Designing a nanobody against a bacterial cupin domain protein

The site on this bacterial cupin domain protein poses a mixed chemical problem. A small nonpolar patch of valine, cysteine and methionine lies among lysines, acidic residues and the histidines at the end of the chain, mostly on loops. A binder has to cover the patch while giving the polar groups around it suitable partners or access to water. All structures and outcomes here come from computational prediction, and none has been measured.

Target sequence: MIIDFNQIEEVRIDGFKGGRGELLTRNFVDACNKIMYSILKPGASSGFHTHVCNSEIIYIVSGIATFHYDDHVETATAGQVHYCPMGHSHYMENDTTENLVYFAVVPEHH

Starting nanobody: QVQLVESGGGLVQAGGSLRLSCAASGRTFSIKAIAWFRRAPGKEREFVAAIRWEGGSTYYTDSVKGRFTISRDHAKNTVSLQMNSLRPEDTAVYYCAALVENPPYGDDFLSWGQGTRVTVSA

Numbering runs sequentially along each chain, without an antibody scheme. At the start, the binder's framework residues F37 and F47 rest on target T50, V52, M86 and G87, while L99 and L110 in CDR3 also cover V52. Binder K32 and R52 form salt bridges with target E108, binder D107 pairs with target K34, and binder Y59 hydrogen bonds to the backbone of target H109 and H110. Each variant is compared with the baseline, meaning the best design so far, and its edits are kept only if it comes out ahead.

1. A33Y, S57T and L99M come out behind in the prediction. In the baseline, A33 in CDR1 grazes target C53, S57 in CDR2 grazes target H110, and L99 lies against target V52. The variant has no reliable pose. Tyrosine may be too large for position 33, but its effect cannot be separated from the others.

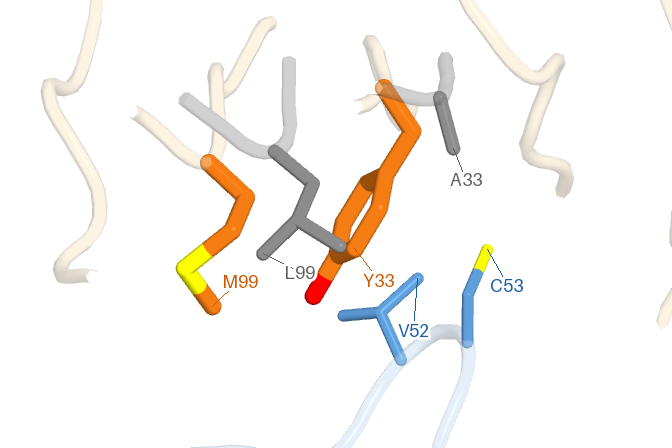
A33Y and L99M near target V52 and C53, with old side chains in gray, new ones in orange and target residues in blue. Dashes in these pictures mark polar contacts in a single prediction; the discussion ignores those that don't recur across predictions.

2. R52I with L99I is computed to be unfavorable. R52 in CDR2 pairs with target E108 and leans on H110, and isoleucine cannot supply that charge. L99I moves a branch closer to the backbone beside target V52. The lost salt bridge is a plausible cause, though the new complex is too uncertain to inspect.

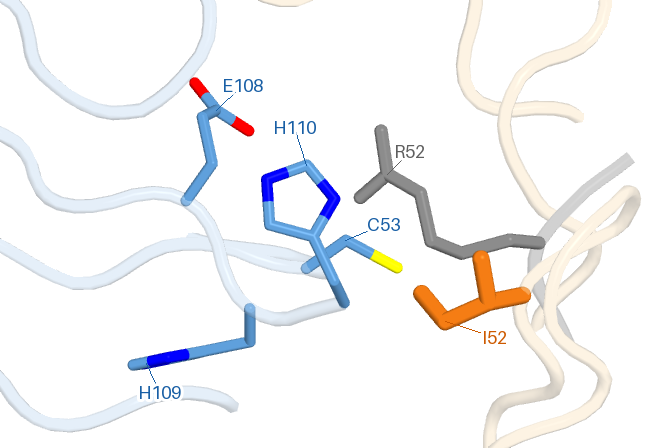
R52I with target C53, E108, H109 and H110.

3. R52H and D107E are predicted to be deleterious. Both alter salt bridge partners: histidine is shorter than arginine and mostly neutral opposite target E108, while glutamate keeps the charge facing target K34 but extends its reach. No dependable pose shows whether either pairing survives.

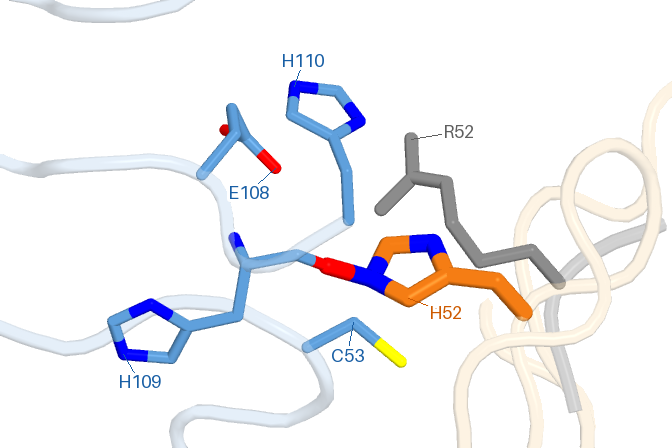
R52H with target C53, E108, H109 and H110.

4. L99A and Y105L, both in CDR3, come out ahead in the prediction and form the new baseline. A99 still touches target V52, and L105 makes a backbone hydrogen bond to target K34, where tyrosine had no steady partner. Binder A33 and A35 now rest on target C53 and V52 respectively, and binder D108 hydrogen bonds to target N54. The smaller side chains may together let the nanobody settle closer.

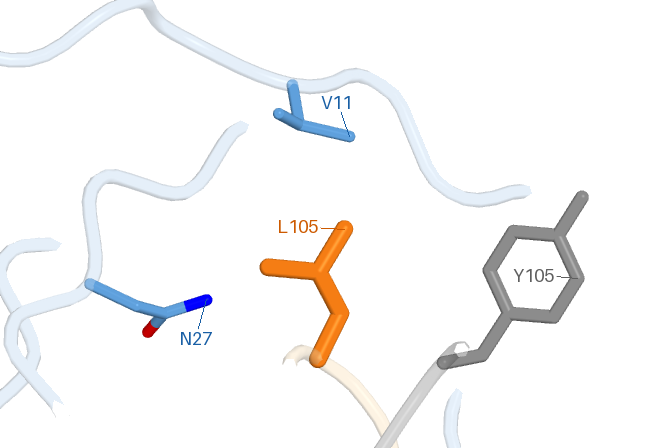
Y105L near target V11 and N27.

5. L105H plus L110V is computed to be strongly unfavorable. The baseline uses the L105 backbone to bond with target K34 and the L110 side chain to cover target T50 and V52. Histidine is more polar and valine shorter, but the variant cannot be placed with confidence, so the cause stays open.

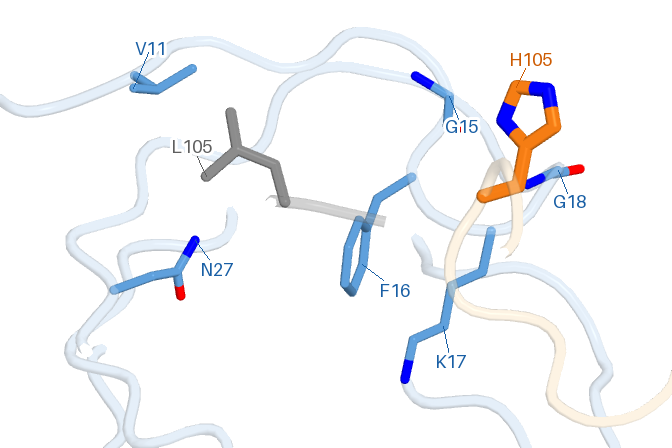
L105H, laid onto the earlier design's pose, with target V11, G15, F16, K17, G18 and N27.

6. The CDR3 edits P104S, L105Y, G106L and D108E fall behind in the prediction. The backbone bond to target K34 passes from position 105 to L106, which also touches target V11. S104 stays free, and binder E108 keeps the bond to target N54 while remaining near the like charge of target E108. Binder A99 loses target V52, which may outweigh the added contact.

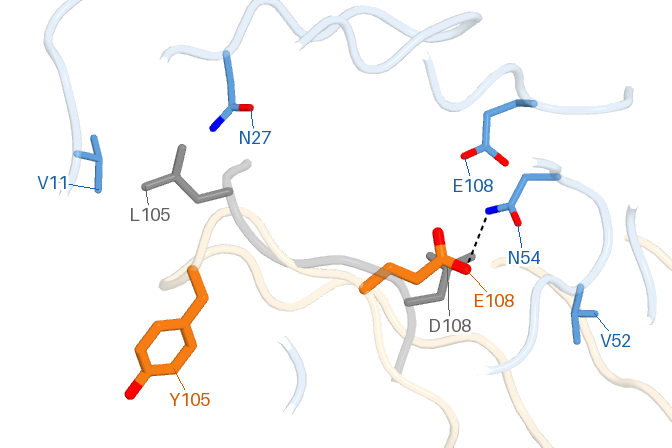
D108E and L105Y with target V11, N27, V52, N54 and E108.

7. K32Y, P104F, D108I and L110Q are predicted to be highly deleterious. The edits remove the charge that pairs K32 with target E108 and the carboxylate that bonds D108 to target N54, and put an amide where leucine covers target T50 and V52. P104 has no steady contact to lose. Any of these changes could contribute, and no trustworthy pose emerges.

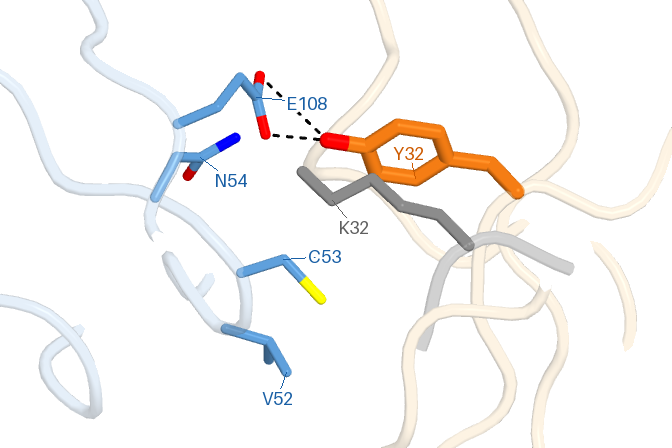
K32Y near target V52, C53, N54 and E108.

8. With K32D, A50V, S57H and D107A, the variant comes out far behind in the prediction. Its placement is uncertain, but in the baseline geometry D32 would face the like charge of target E108, and A107 could not pair with target K34. Electrostatics is thus a likely cause, although the edits also enlarge A50 and S57, which both lightly touch the target.

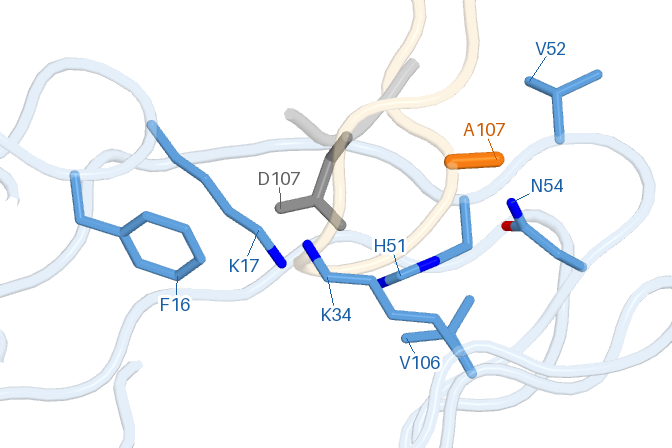
D107A, laid onto the earlier design's pose, with target F16, K17, K34, H51, V52, N54 and V106.

9. A50L, Y59V, A99F and L110H are computed to be very unfavorable. Y59 in CDR2 lies on target C53, M86 and H109 and bonds to the target's terminal backbone, whereas valine has neither ring nor hydroxyl. The other edits bring bulk or polarity to positions around target V52. Without a reliable pose, crowding and lost hydrogen bonds are both possible explanations.

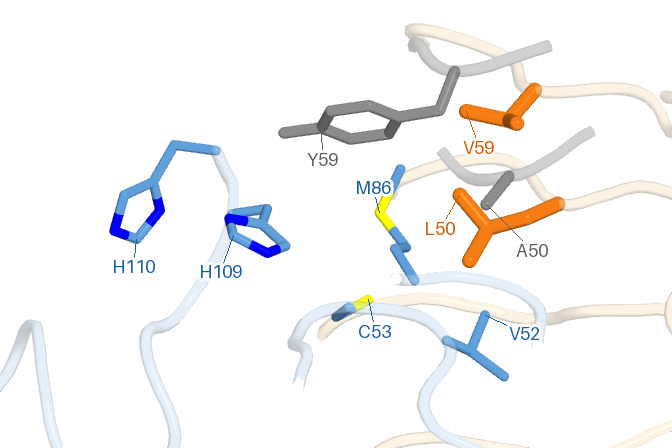
Y59V and A50L with target V52, C53, M86, H109 and H110.

10. A99M, P104S, D108E and L110V are predicted to be beneficial, and all carry forward. The pose shifts: M99 lies on target C53 where alanine met V52, and S104 brushes target N27 and K34. Binder E108 and V110 have no steady contacts, and binder A33, A35 and F37 lose packing on target C53 or V52. In exchange, K32 reaches target C53, F47 reaches target V52, and D107 gains a backbone hydrogen bond to target K17. Each new residue has already appeared in a losing variant, so its value seems to depend on its neighbors.

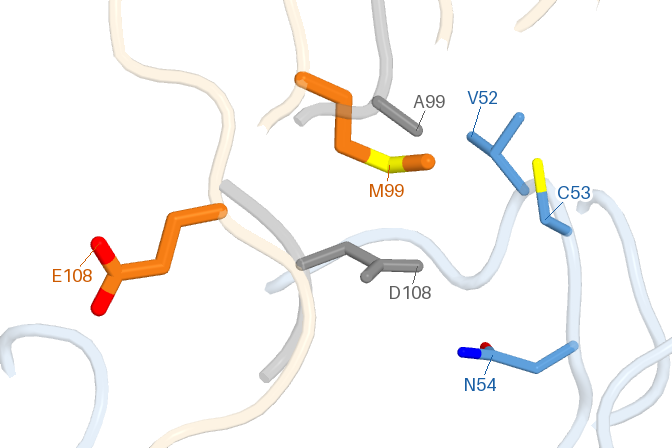
A99M and D108E near target V52, C53 and N54.

11. T28I, S57N and E101R land far behind in the prediction. Positions 28 in CDR1 and 101 in CDR3 have no steady target contact before or after, and N57 only grazes target H110, as serine does. Elsewhere, K32 and M99 come away from target C53, and Y59 stops packing against target H109. Contacts at the edited positions do not explain these losses.

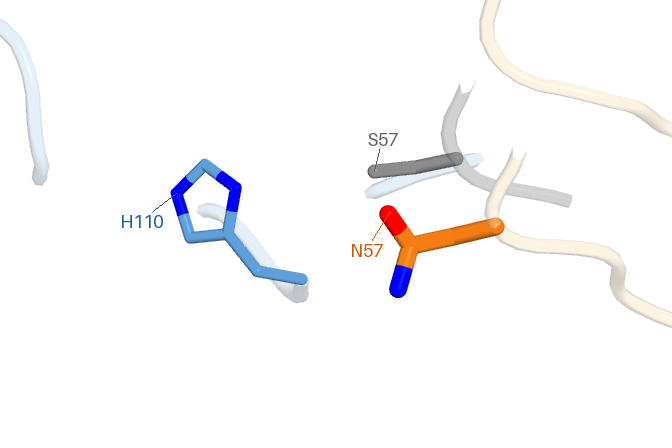
S57N beside target H110.

12. S57N, E101R and F109E are computed to be favorable and become the baseline. In a shifted pose, N57 rests on target H110 and hydrogen bonds to its backbone. R101 remains free, and E109 gives up the contact that phenylalanine made with target V52. Binder A33 gains target C53 and binder F37 gains target G87, while the contacts newly made by K32, F47 and D107 in variant 10 disappear and binder E44 nears the like charge of target D71. Variant 11 shares S57N and E101R, so the difference lies in adding F109E, keeping T28, or both.

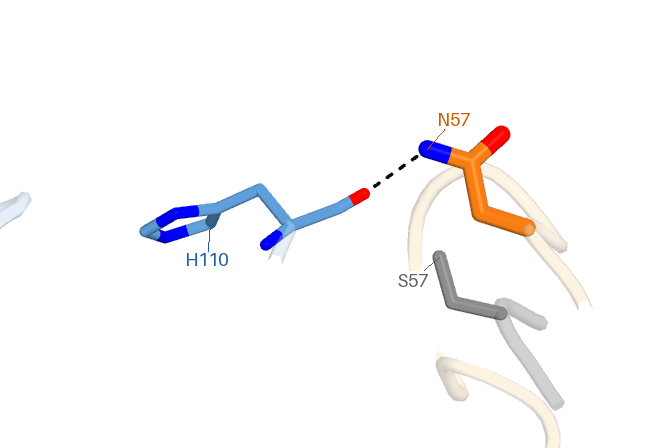
S57N with target H110.

13. A35M, R52G and Y59R are predicted to be severely deleterious. Baseline R52 and Y59 together engage target C53, M86 and the stretch from E108 to H110. Glycine deletes the salt bridge, arginine replaces the aromatic ring, and methionine adds bulk where A35 skims target V52. The pose is unresolved, but a lost hold on the target's tail is a reasonable inference.

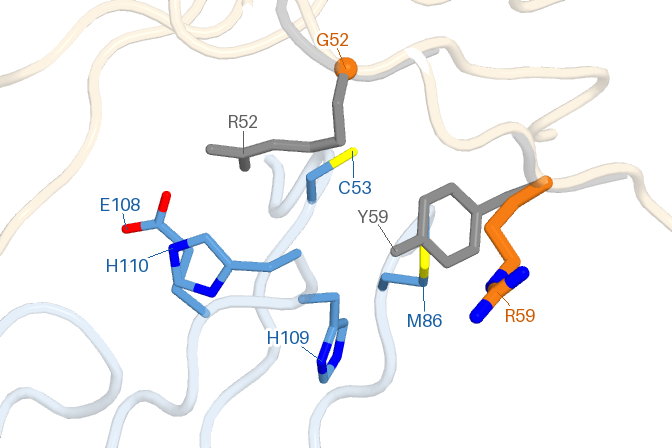
Y59R and R52G, laid onto the earlier design's pose, with target C53, M86, E108, H109 and H110.

14. N57S, M99E, R101E and E108D come out far behind in the prediction. M99 spans target V52, C53, N54 and E108. Glutamate there still touches target V52 and hydrogen bonds to N54 and the C53 backbone, but brings negative charge close to target E108. S57 loses the bond to target H110, binder D108 loses the backbone bond to target K17, and position 101 stays free. Repulsion and the cost of desolvating a carboxylate may outweigh the new hydrogen bonds.

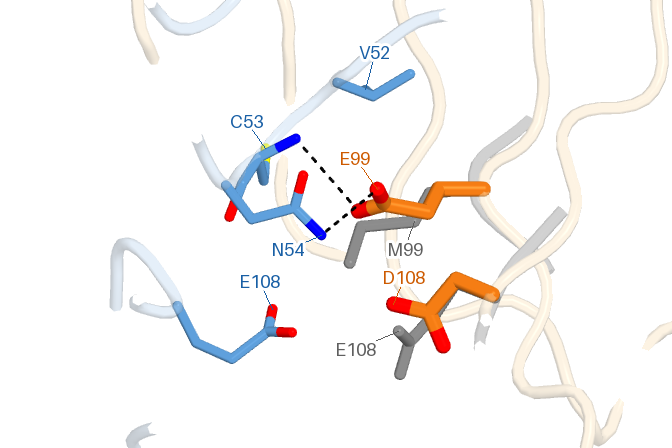
M99E and E108D with target V52, C53, N54 and E108.

15. E54D, M99G and P103L are computed to be unfavorable. Positions 54 and 103 make no steady target contact in either design, while G99 reduces methionine's broad packing to a faint touch on target V52. That loss is the likeliest cause. Binder K32 gains packing on target E108 and binder E108 bonds to target N54, apparently without compensating.

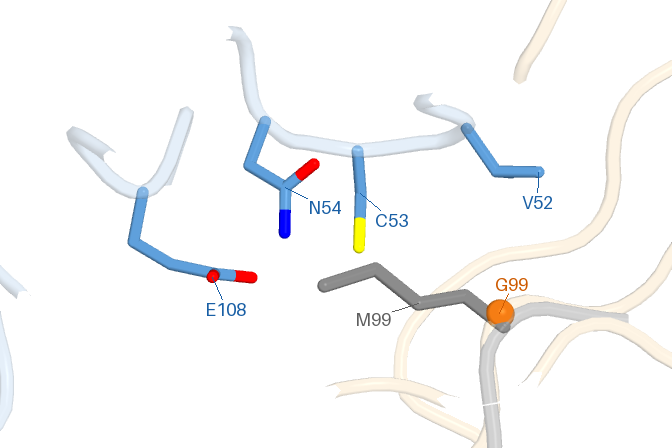
M99G near target V52, C53, N54 and E108.

16. A35Y, Y59L, M99L and V110M are predicted to be strongly deleterious. Leucine cannot reproduce the side-chain hydrogen bonds from Y59 to target H109 and H110. The other edits all reshape the surface facing target V52, where a tyrosine at 35 may not fit. The variant's pose is too doubtful to test either idea.

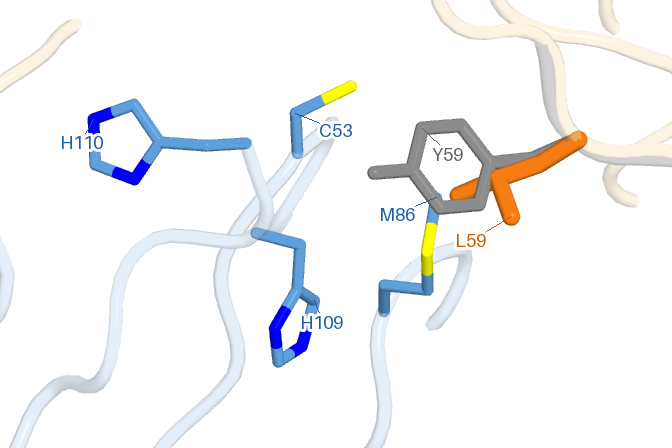
Y59L, laid onto the earlier design's pose, with target C53, M86, H109 and H110.

17. A50W, D107W, E108L and V110R finish far behind in the prediction. Baseline D107 bridges target K17 and K34, which tryptophan cannot do, and binder E108 has a backbone bond to target K17. A50W adds a large ring beside target C53 and M86, and V110R puts a charge where valine meets target V52. No credible pose is available to sort out these likely penalties.

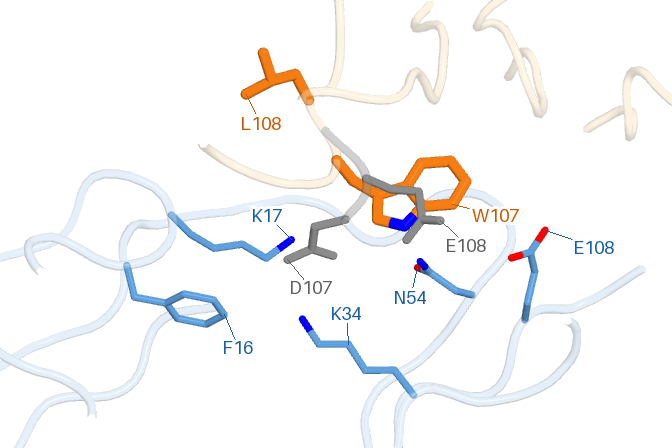
D107W and E108L, laid onto the earlier design's pose, with target F16, K17, K34, N54 and E108.

18. Y59N with V110W is computed to be highly unfavorable. N59 still touches target M86 but loses C53 and the backbone bonds to H109 and H110, while W110 keeps the contact with target V52. Binder F47 gains packing, and binder A33 and F37 lose some. Asparagine can hydrogen bond but seems too short to stand in for tyrosine, although the tryptophan may share the blame.

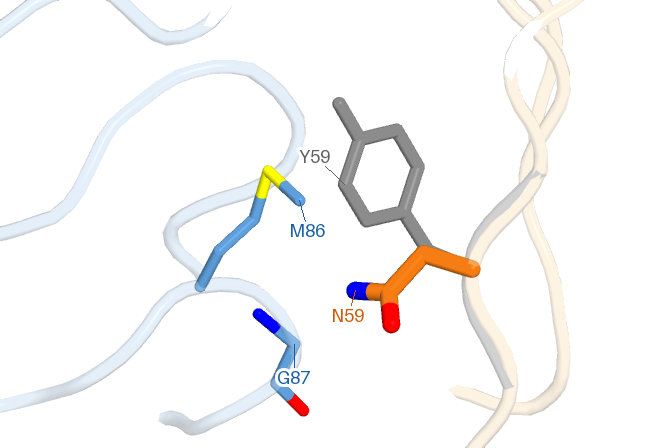
Y59N, with the old binder laid onto the new pose, near target M86 and G87.

19. N57S, M99W, S104P and E108D are predicted to be very deleterious. W99 covers target V52 and C53 but, unlike methionine, misses target N54 and E108. S57 leaves target H110, binder D108 lacks the backbone bond to target K17, and position 104 stays free. A rigid ring may follow this surface less well, but N57S and E108D also occur in variant 14 and could account for much of both results.

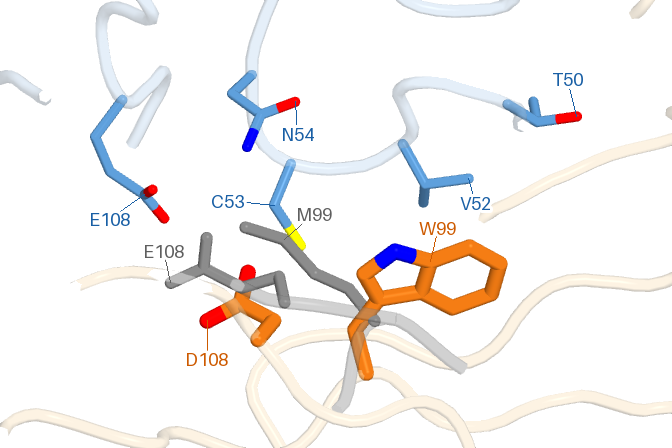
M99W and E108D with target T50, V52, C53, N54 and E108.

The best design overall is variant 12, which comes out far ahead of the starting nanobody in the prediction and has a confidently modelled interface. Its net edits are S57N, L99M, E101R, P104S, Y105L, D108E, F109E and L110V.

Final sequence: QVQLVESGGGLVQAGGSLRLSCAASGRTFSIKAIAWFRRAPGKEREFVAAIRWEGGNTYYTDSVKGRFTISRDHAKNTVSLQMNSLRPEDTAVYYCAAMVRNPSLGDEEVSWGQGTRVTVSA

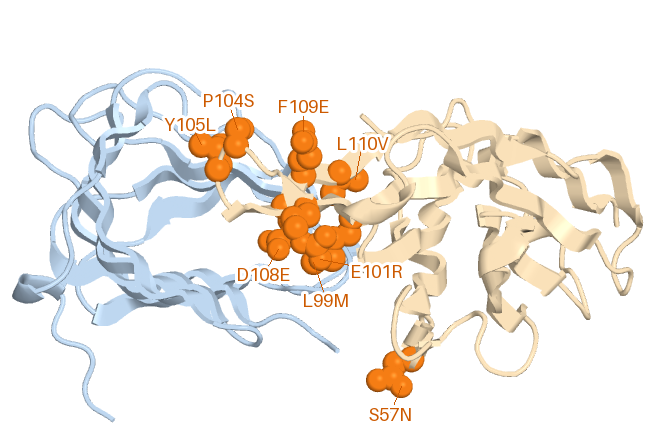
The final complex, with the target in pale blue, the binder in pale orange and side chains that differ from the start as orange spheres.

The predictions favor a binder that holds the target's tail with CDR2. That means a long cation at 52 for target E108, a tyrosine at 59 that combines packing with hydrogen bonds to the target backbone, and, in the final pose, an asparagine at 57 against target H110. They also favor complementary charges nearby, with binder K32 facing target E108 and binder D107 pairing with target K17 and K34.

Over the nonpolar patch, the preferred arrangement is a flexible, uncharged methionine at 99, alanines at 33, 35 and 50, and a modest hydrophobic residue at 110. The framework aromatics F37, F47 and W112 cover target T50, M86 and G87. Variants fare worse when they enlarge those alanines, remove the salt bridges, replace Y59, or put an acid at 32 or 99 near target E108. Every variant changes several residues, so these are predicted preferences of combinations, and each is worth rechecking whenever the pose shifts.